The target is a GIY-YIG nuclease family protein from a Dehalococcoidia bacterium: MANVRGTYALLLILEKETAITVGKLANCSFPPGHYLYVGSALGGLPSRLRRHLRGGKRLHWHIDYLRQEAKVVEVWYLVSDERVECRWYQAAAAMPQAQVLLTGFGSTGCGCHSHLLYFASTPTFEAFRRQLGEKGLDLRKMSPGGQRSWPRPEQTA

The starting binder is an antibody Fv: VH: QVQLVQSGAEVKKPGASVKVSCKASGYTFNFLEMHWVRQAPGQGLEWMGWILVQFGFANYTQMFQGRVTMTRDTSISTAYMEVSRLRSDDTAVYYCARPRDDGNDLMEFEVWGKGTTVTVSS VL: QSALTQPPSASGSPGQSVTISCTGTSSDTRYMDYVSWYQQHPGKAPKLMIYEVSKRPSGVPDRFSGSKSGNTASLTVSGLQAEDEADYYCSSDLNDDTAVFGGGTKLTVL

Structure prediction before any mutation:
């Protein structure tokens, strides 16, 4: 089970406008609303999610800086050996009201503009699932306060 | 004062299940994952897995897949570990353990419960 | 999981220094980059003595020290005292998903 690979998206909420210095990338004001961050877990999906979801203060990736100010309210994920994070970004960018506030966010090593999208209103799991097409059929989500047993997420309530 | 308080000793027959509880206090329960480690009599420590408390998402070693379930109830700050289809070689002390709260992702177990002895005998 | 090898026993007299080794058995030495050490007295839970190879948690005396050379981590107990008689385990994070413990070393104070 140690090498369960996949692709994920973190849905975050930022409750108030907040100035954030994102490593060496930018220093800018982030509007309140929802943010969707797309990531790849080629080293293992469980460990990557543990890294993002525990209360950590080490700053390594661009998302770590935003994560200090915003709360993760959902995680969308797909178990797969394929590297599809740019496809996921493109699908998220096609959703209603998607905006790119900061180019180069989390996109080192791929051809995408960014891996972070801003939404003034809540993006939905079902809208994203539709944008993924046939890959969206295997998409799963989880939320804080849920009850789930690893490793069969399709049984989540 | 950070504490992990575990449920009491259990005696079970082969084929039964056991569910051990671990109540946390003195820190924000949802922010750190909970680990479980067991130790058979006269043997060393054996890591079993972890649960992301906030999301209820668990990861187990291959040896325990299909027999171990880790859950929690955030309303009472309590983690649970259940072993099903018990065998005599599941006789052990079961510990819950929490990593250091220093912002890294290393498995450096700073806080331990006192252990729950589970005895499996015919 | 025997990725970490420890001697089964060690001993020393009060006031002496004792070193306990923990050697990785894999050709991949990166998992030795962040070794932890635990002390366990009989009937008690383990206690973290050293983390990140050489760092001590608050409340652990400075006579406990850790080091690493190549594929081997070491715990040194100086100024040996009777209460140091215990089992000692090294541990490593094999990857971000799992942990492994060494087999343990019984330290006897003579």
């Amino acid at each position: 089970m140690a090498n369960v690979r996949g692709t994920y998206a973190l849905l975050l909420i930022l409750e108030k406008e907040t100035a954030i210095t994102v490593g060496k990338l930018a220093n800018c004001s982030f509007p309140p609303g929802h943010y969707l961050y797309v990531g790849s877990a080629l080293g293992g999906l469980p460990s990557r999610l543990r890294r993002h979801l525990r209360g950590g203060k080490r700053l390594h990736w661009h998302i770590d800086y935003l994560r200090q100010e915003a709360k993760v309210v959902e995680v969308w994920y797909l178990v797969s050996d394929e590297r599809v994070e740019c496809r996921w970004y493109q699908a998220a960018a096609a959703m209603p009201q998607a905006q790119v506030l900061l180019t180069g966010f989390g996109s080192t090593g791929c051809g995408c503009h960014s891996h972070l999208l801003y939404f003034a209103s809540t993006p939905t799991f079902e809208a994203f699932r539709r944008q993924l097409g046939e890959k969206g059929l295997d998409l799963r989500k989880m939320s804080p306060g849920g009850q789930r047993s690893w490793p069969r997420p399709e049984q989540t309530a | 004062q950070v504490q992990l308080v575990q449920s009491g000793a259990e005696v079970k027959k082969p084929g039964a299940s056991v569910k051990v509880s671990c109540k946390a206090s003195g820190y924000t329960f949802n922010f750190l994952e909970m680990h479980w480690v067991r130790q058979a009599p006269g043997q060393g420590l054996e890591w079993m897995g972890w649960i992301l408390v906030q999301f209820g998402f668990a990861n187990y070693t291959q040896m325990f897949q299909g027999r171990v379930t880790m859950t929690r109830d955030t309303s009472i700050s309590t983690a649970y570990m259940e072993v099903s289809r018990l065998r005599s070689d599941d006789t052990a002390v079961y510990y819950c353990a929490r990593p250091r709260d220093d912002g890294n992702d290393l498995m450096e177990f700073e806080v331990w419960g006192k252990g729950t002895t589970v005895t499996v005998s015919s | 999981q025997s990725a970490l090898t420890q001697p089964p026993s060690a001993s020393g007299s009060p006031g002496q220094s004792v070193t306990i080794s923990c050697t990785g058995t894999s050709s991949d030495t990166r998992y030795m980059d962040y070794v932890s050490w635990y002390q366990q007295h009989p009937g008690k839970a383990p206690k973290l003595m050293i983390y990140e190879v050489s760092k001590r948690p608050s409340g652990v005396p400075d006579r406990f020290s850790g080091s690493k050379s190549g594929n081997t981590a070491s715990l040194t107990v100086s100024g040996l005292q009777a209460e140091d008689e215990a089992d000692y385990y090294c541990s490593s994070d094999l990857n971000d998903d799992t942990a492994v413990f060494g087999g343990g070393t019984k330290l006897t104070v003579l």

Residues are numbered sequentially along each chain, not by an antibody scheme. All structures and changes in binding described here are computed predictions, not measurements.

The site includes a target helix bearing Arg50, Arg51 and Arg54, followed by a loop with Lys57 and Arg58. Beside this basic stretch, Leu53, Val72, Met142 and Pro144 form a nonpolar patch, from which a loop continues through Gly145 to Trp150. The antibody meets the basic stretch with several loops, and the patch with its second heavy-chain loop, CDR-H2. Each candidate is made from the best design so far, the incumbent, and compared with it.

The first candidate changes heavy-chain tryptophan 50 to tyrosine and phenylalanine 55 to threonine. The tryptophan rests against target Pro46 and Arg50, while the phenylalanine covers the nonpolar patch. The candidate ranks far worse, and no reliable pose emerges. Loss of buried ring surface is a plausible cause, though either mutation could be responsible.

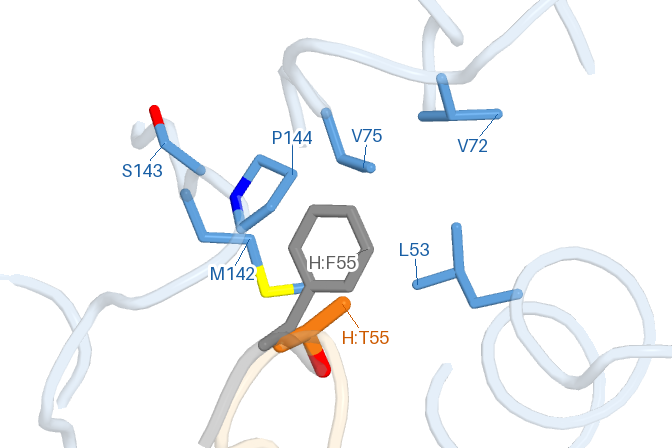
Heavy-chain phenylalanine 55 to threonine, overlaid on the earlier pose near target Leu53, Val72 and Met142, with the old side chain gray, the new one orange and target residues blue. Only one of the repeated predictions is pictured each time, with dashes for its possible hydrogen bonds; the description keeps to bonds found in a majority of the models.

Next, heavy-chain phenylalanine 55 goes to serine and arginine 100 to valine. Phe55 lies on the patch, and the backbone of Arg100 hydrogen-bonds to target Arg54. This is a far poorer predicted binder, whose placement is uncertain. Serine is probably too small and polar to cover the patch, but the valine may also contribute.

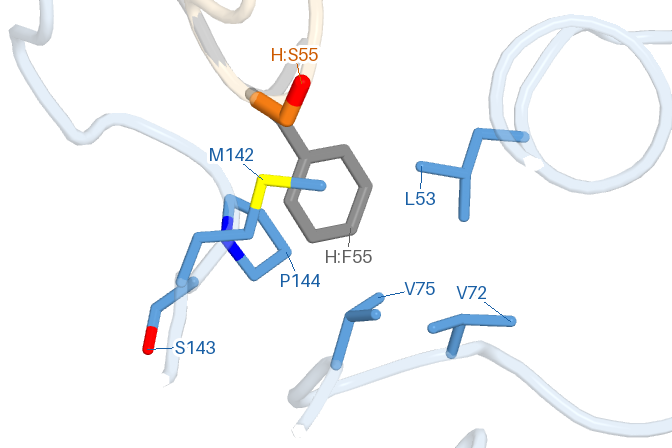
Heavy-chain phenylalanine 55 to serine, overlaid on the earlier pose beside target Leu53, Val72, Met142 and Pro144.

Heavy-chain glycine 56 to tyrosine and alanine 58 to leucine enlarge residues that only graze the target, the glycine at Gly146 and Arg148, the alanine at Trp150. Together they rank far worse. There is no dependable pose to inspect, but the added bulk may keep CDR-H2 from lying close to the target loop.

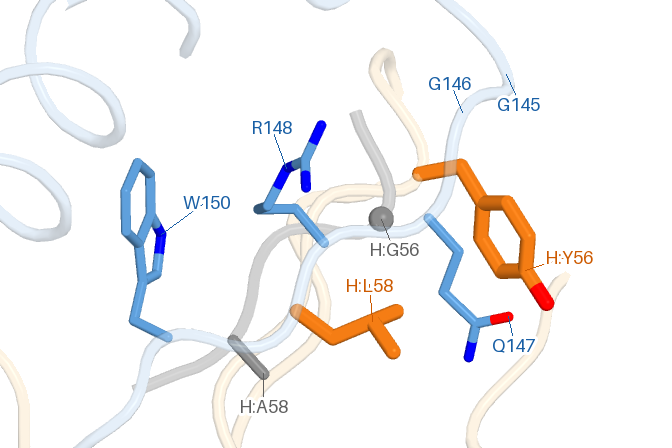
Heavy-chain glycine 56 to tyrosine and alanine 58 to leucine, with target Gly146, Gln147, Arg148 and Trp150.

Another candidate pairs heavy-chain leucine 52 to phenylalanine with light-chain glutamate 52 to tyrosine. The leucine touches target Arg50, and the glutamate forms a salt bridge with target Arg58. It ranks worse and cannot be placed with confidence. Crowding at the helix or removal of the charge pair could account for this.

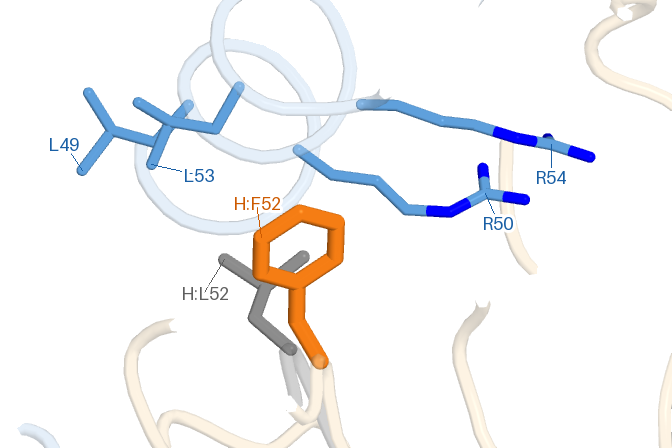
Heavy-chain leucine 52 to phenylalanine, beside target Leu49, Arg50, Leu53 and Arg54.

Heavy-chain phenylalanine 55 to tryptophan replaces the ring that contacts target Leu53, Val72, Met142, Ser143 and Pro144. The result is a better predicted binder and becomes the incumbent. Trp55 keeps those contacts and extends to Glu74 and Val75 on the target strand, suggesting that the larger indole covers the patch more completely.

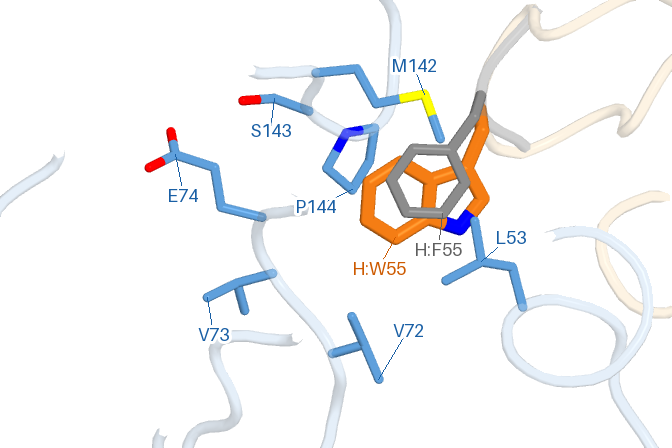
Heavy-chain phenylalanine 55 to tryptophan, among target Leu53, Val72, Glu74, Met142 and Pro144.

In CDR-H3, heavy-chain leucine 106 to arginine accompanies methionine 107 to aspartate. The leucine has no lasting target contact, while the methionine lies against target Arg50. The pair ranks better, and both mutations are carried forward. Asp107 now forms a salt bridge with Arg50, whereas Arg106 finds no steady partner. Charge complementarity is the likelier explanation, although neither mutation is tested alone.

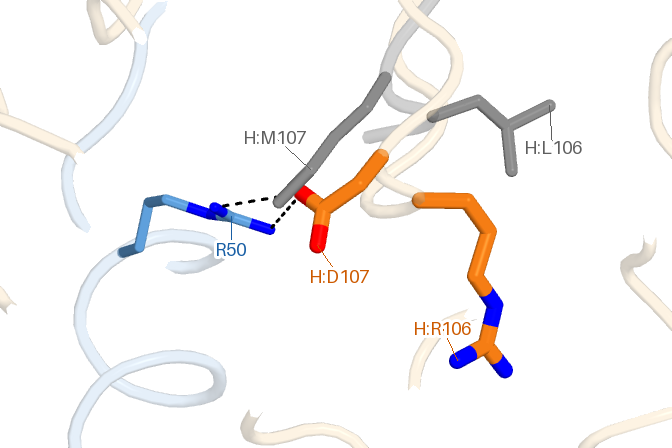
Heavy-chain methionine 107 to aspartate and leucine 106 to arginine, with target Arg50.

The next candidate takes heavy-chain tryptophan 55 to threonine and glycine 103 to lysine. The tryptophan spans the patch, and the glycine makes main-chain hydrogen bonds with target Gly56 and Arg58. It ranks far worse, with no trustworthy pose. Threonine would leave much of the patch uncovered, and lysine would bring positive charge toward a basic loop, so both are suspect.

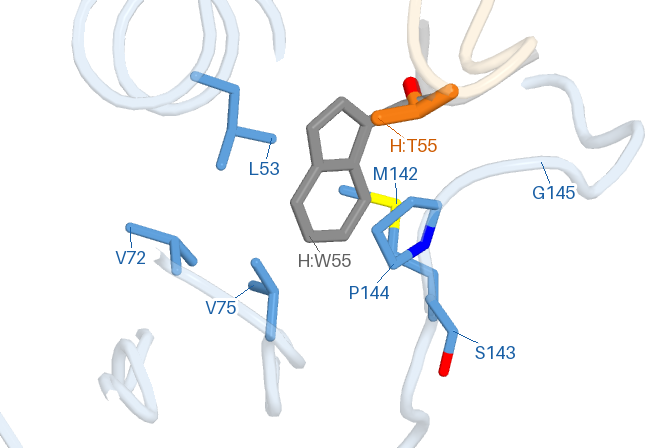
Heavy-chain tryptophan 55 to threonine, overlaid on the earlier pose near target Leu53, Val72, Val75 and Met142.

Heavy-chain glycine 56 to leucine alters a residue that, in the incumbent, bonds backbone to backbone with target Arg148. A poorer predicted binder results. Leu56 makes no persistent contact, and nearby heavy-chain Ala58 also loses its backbone bond to Arg148. Glycine probably allows a close approach or a loop conformation that a side chain hinders.

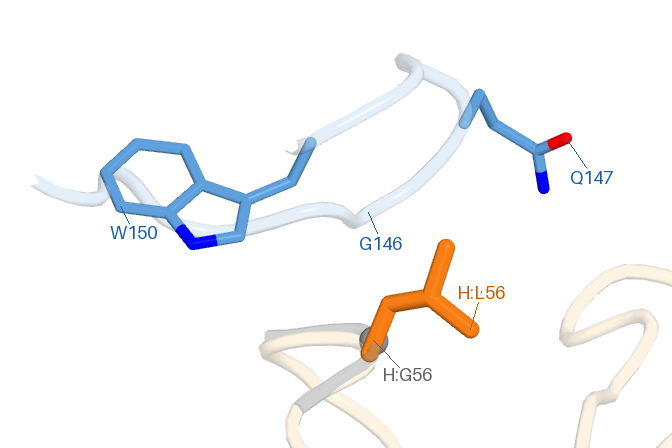
Heavy-chain glycine 56 to leucine, beside target Gly146, Gln147 and Trp150.

In CDR-H1, heavy-chain leucine 32 to tyrosine replaces a residue that brushes target Arg54 and Gly55. The candidate ranks about the same, and the incumbent stays. Tyr32 has no steady target contact, which suggests that this side chain contributes little to recognition.

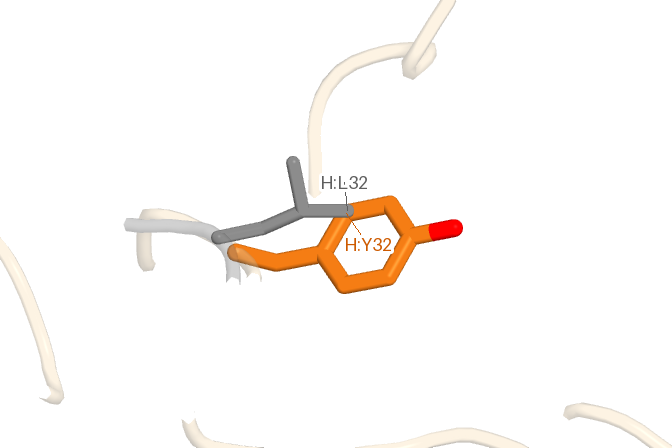
Heavy-chain leucine 32 to tyrosine, with the old binder overlaid on the new pose and no target residue close enough to draw.

Heavy-chain isoleucine 51 to valine trims a residue in glancing contact with target Gln147. The ranking is essentially unchanged, and the mutation is not kept. Val51 does not engage the target. Elsewhere, heavy-chain Thr71 gains contact with Gln147 while heavy-chain Ala58 loses a backbone bond to target Trp150, changes that may offset each other.

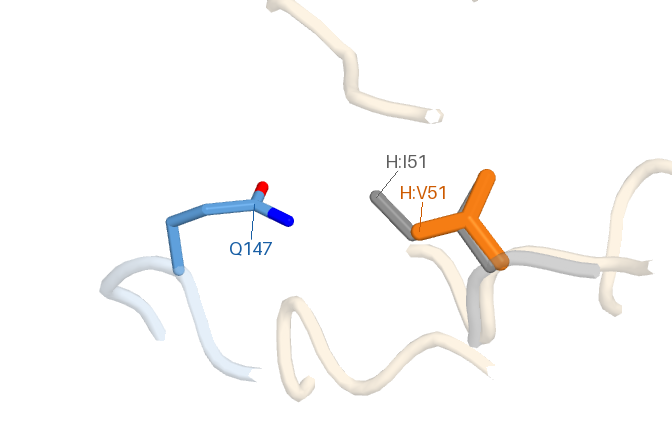
Heavy-chain isoleucine 51 to valine, near target Gln147.

Heavy-chain tryptophan 55 to phenylalanine is then combined with aspartate 107 to phenylalanine, altering both the ring on the patch and the salt-bridge partner of target Arg50. This candidate ranks far worse. Phe55 stays on the patch but loses target Glu74, Val75 and Met142, and Phe107 touches Arg50 without balancing its charge. Both losses probably matter, though their shares cannot be separated.

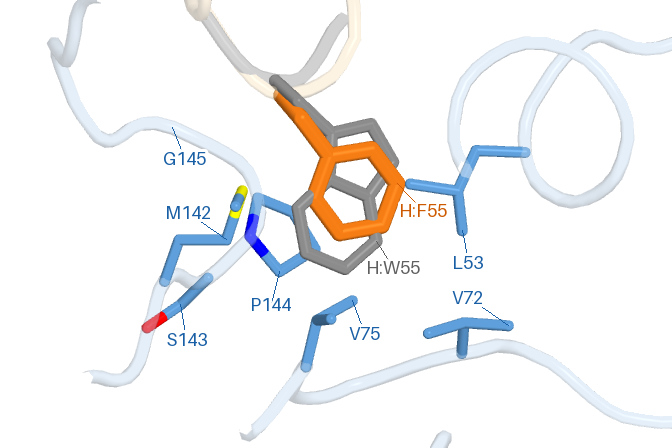
Heavy-chain tryptophan 55 to phenylalanine, among target Leu53, Val72, Val75, Met142 and Pro144.

Heavy-chain isoleucine 51 to leucine comes with glycine 103 to glutamine. The isoleucine skims target Gln147, and the glycine bonds to the backbone of target Gly56 and Arg58. The candidate ranks better and becomes the incumbent. Leu51 has no steady contact, while Gln103 lies against target Lys57 and bonds to its backbone. The pose shifts, bringing heavy-chain Trp47 and Asn59 to the target's N-terminus and parting heavy-chain Phe31 from target Gly55. The gain may reflect this wider rearrangement and cannot be assigned to either mutation.

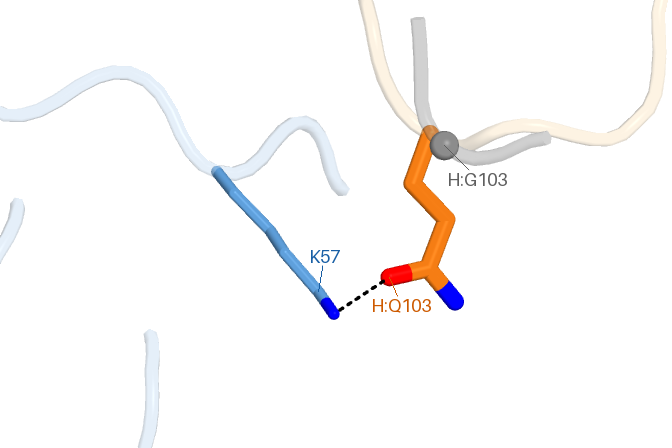
Heavy-chain glycine 103 to glutamine beside target Lys57, with the old binder overlaid on the new pose.

Heavy-chain glycine 56 to histidine changes the backbone partner of target Arg148. This is a far poorer predicted binder. His56 keeps the hydrogen bond and even adds contact with target Gly145 and Gln147, so its own contacts do not explain the result. The cost may lie in a shifted pose, in which heavy-chain Phe57 leaves target Leu49 and heavy-chain Asn59 loses interactions with target Met1 and Ala2.

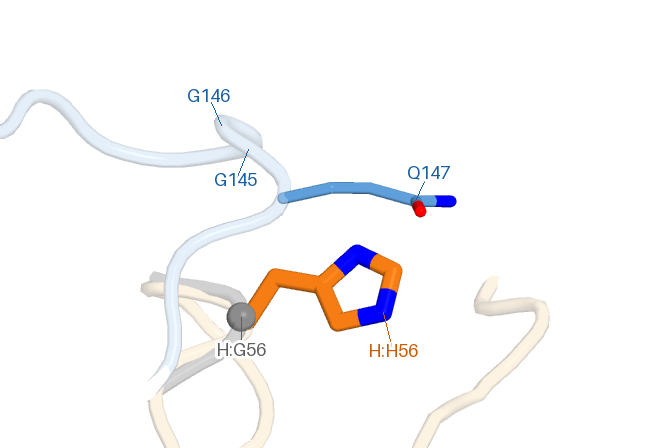
Heavy-chain glycine 56 to histidine, with target Gly145, Gly146 and Gln147.

Heavy-chain aspartate 107 to glycine is paired with light-chain aspartate 97 to asparagine. In the incumbent, Asp107 forms salt bridges with target Arg50 and Arg54, and Asp97 touches target Met1 and Ser47. The pair ranks far worse. Gly107 has no stable contact, Asn97 retains only Ser47, and the pose moves. The missing salt bridges are a likely cause, although both mutations remove negative charge from a binder facing a basic site.

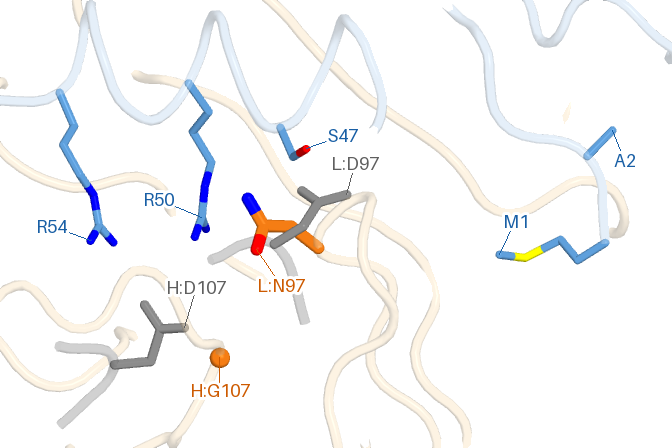
Light-chain aspartate 97 to asparagine and heavy-chain aspartate 107 to glycine, with target Met1, Ser47, Arg50 and Arg54.

Heavy-chain glutamine 103 to glutamate and light-chain aspartate 97 to glycine alter the residues that meet target Lys57 and target Met1 and Ser47, respectively. The candidate ranks worse. In a shifted pose, Glu103 only brushes target Lys57 and Arg58, while Gly97 bonds to Ser47 through its backbone. The new acid forms no salt bridge, and lost packing at either position may explain the decline.

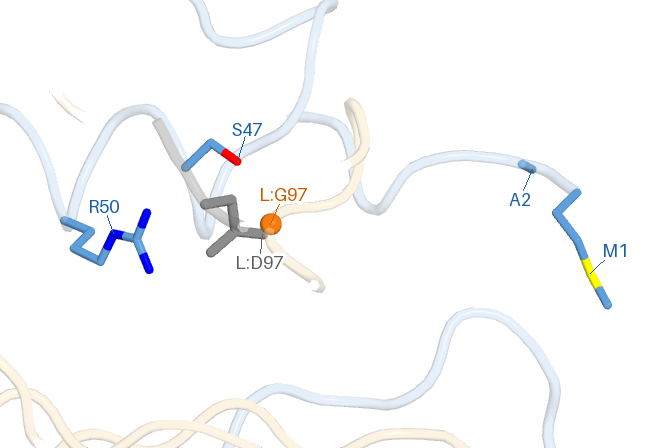
Light-chain aspartate 97 to glycine, near target Met1, Ala2, Ser47 and Arg50.

The best design overall carries heavy-chain Leu51, Trp55, Gln103, Arg106 and Asp107, with the light chain unchanged. It ranks far better than the start, and its interface is predicted with confidence.

Its sequence is: VH: QVQLVQSGAEVKKPGASVKVSCKASGYTFNFLEMHWVRQAPGQGLEWMGWLLVQWGFANYTQMFQGRVTMTRDTSISTAYMEVSRLRSDDTAVYYCARPRDDQNDRDEFEVWGKGTTVTVSS VL: QSALTQPPSASGSPGQSVTISCTGTSSDTRYMDYVSWYQQHPGKAPKLMIYEVSKRPSGVPDRFSGSKSGNTASLTVSGLQAEDEADYYCSSDLNDDTAVFGGGTKLTVL

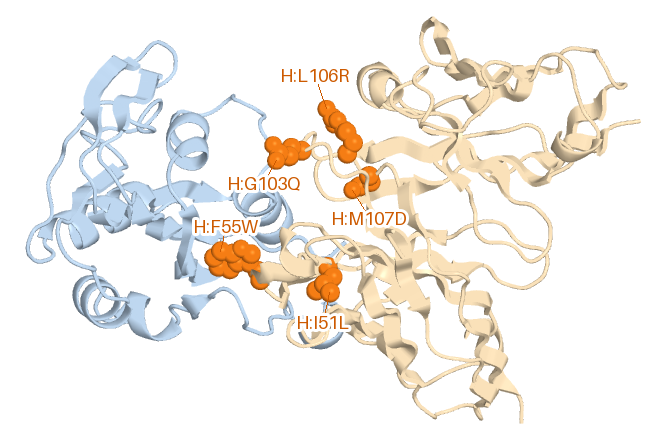
The whole final complex, with the target pale blue, the binder pale orange and side chains that differ from the start as orange spheres.

The predictions favor a binder that covers this target's nonpolar patch and pairs acids with its helical arginines. The clearest preference is for a large aromatic at heavy-chain position 55, where tryptophan outranks phenylalanine and every candidate with a small polar residue ranks far worse, albeit alongside other mutations. Heavy-chain Trp50, Leu52 and Phe57 supply the surrounding packing. Heavy-chain position 56 favors glycine, lying backbone to backbone with target Arg148.

On the helix, heavy-chain Glu33, Asp105 and Asp107 provide carboxylates for target Arg50 and Arg54. Glutamine at heavy-chain 103 and aspartate at light-chain 97 also appear favorable, although the evidence for them, as for Asp107, comes from paired mutations. The single mutations at heavy-chain 32 and 51 make little difference. The changes to avoid, according to the predictions, are shrinking the ring at heavy-chain 55, adding bulk at heavy-chain 56 and removing acids that already pair with the target's arginines.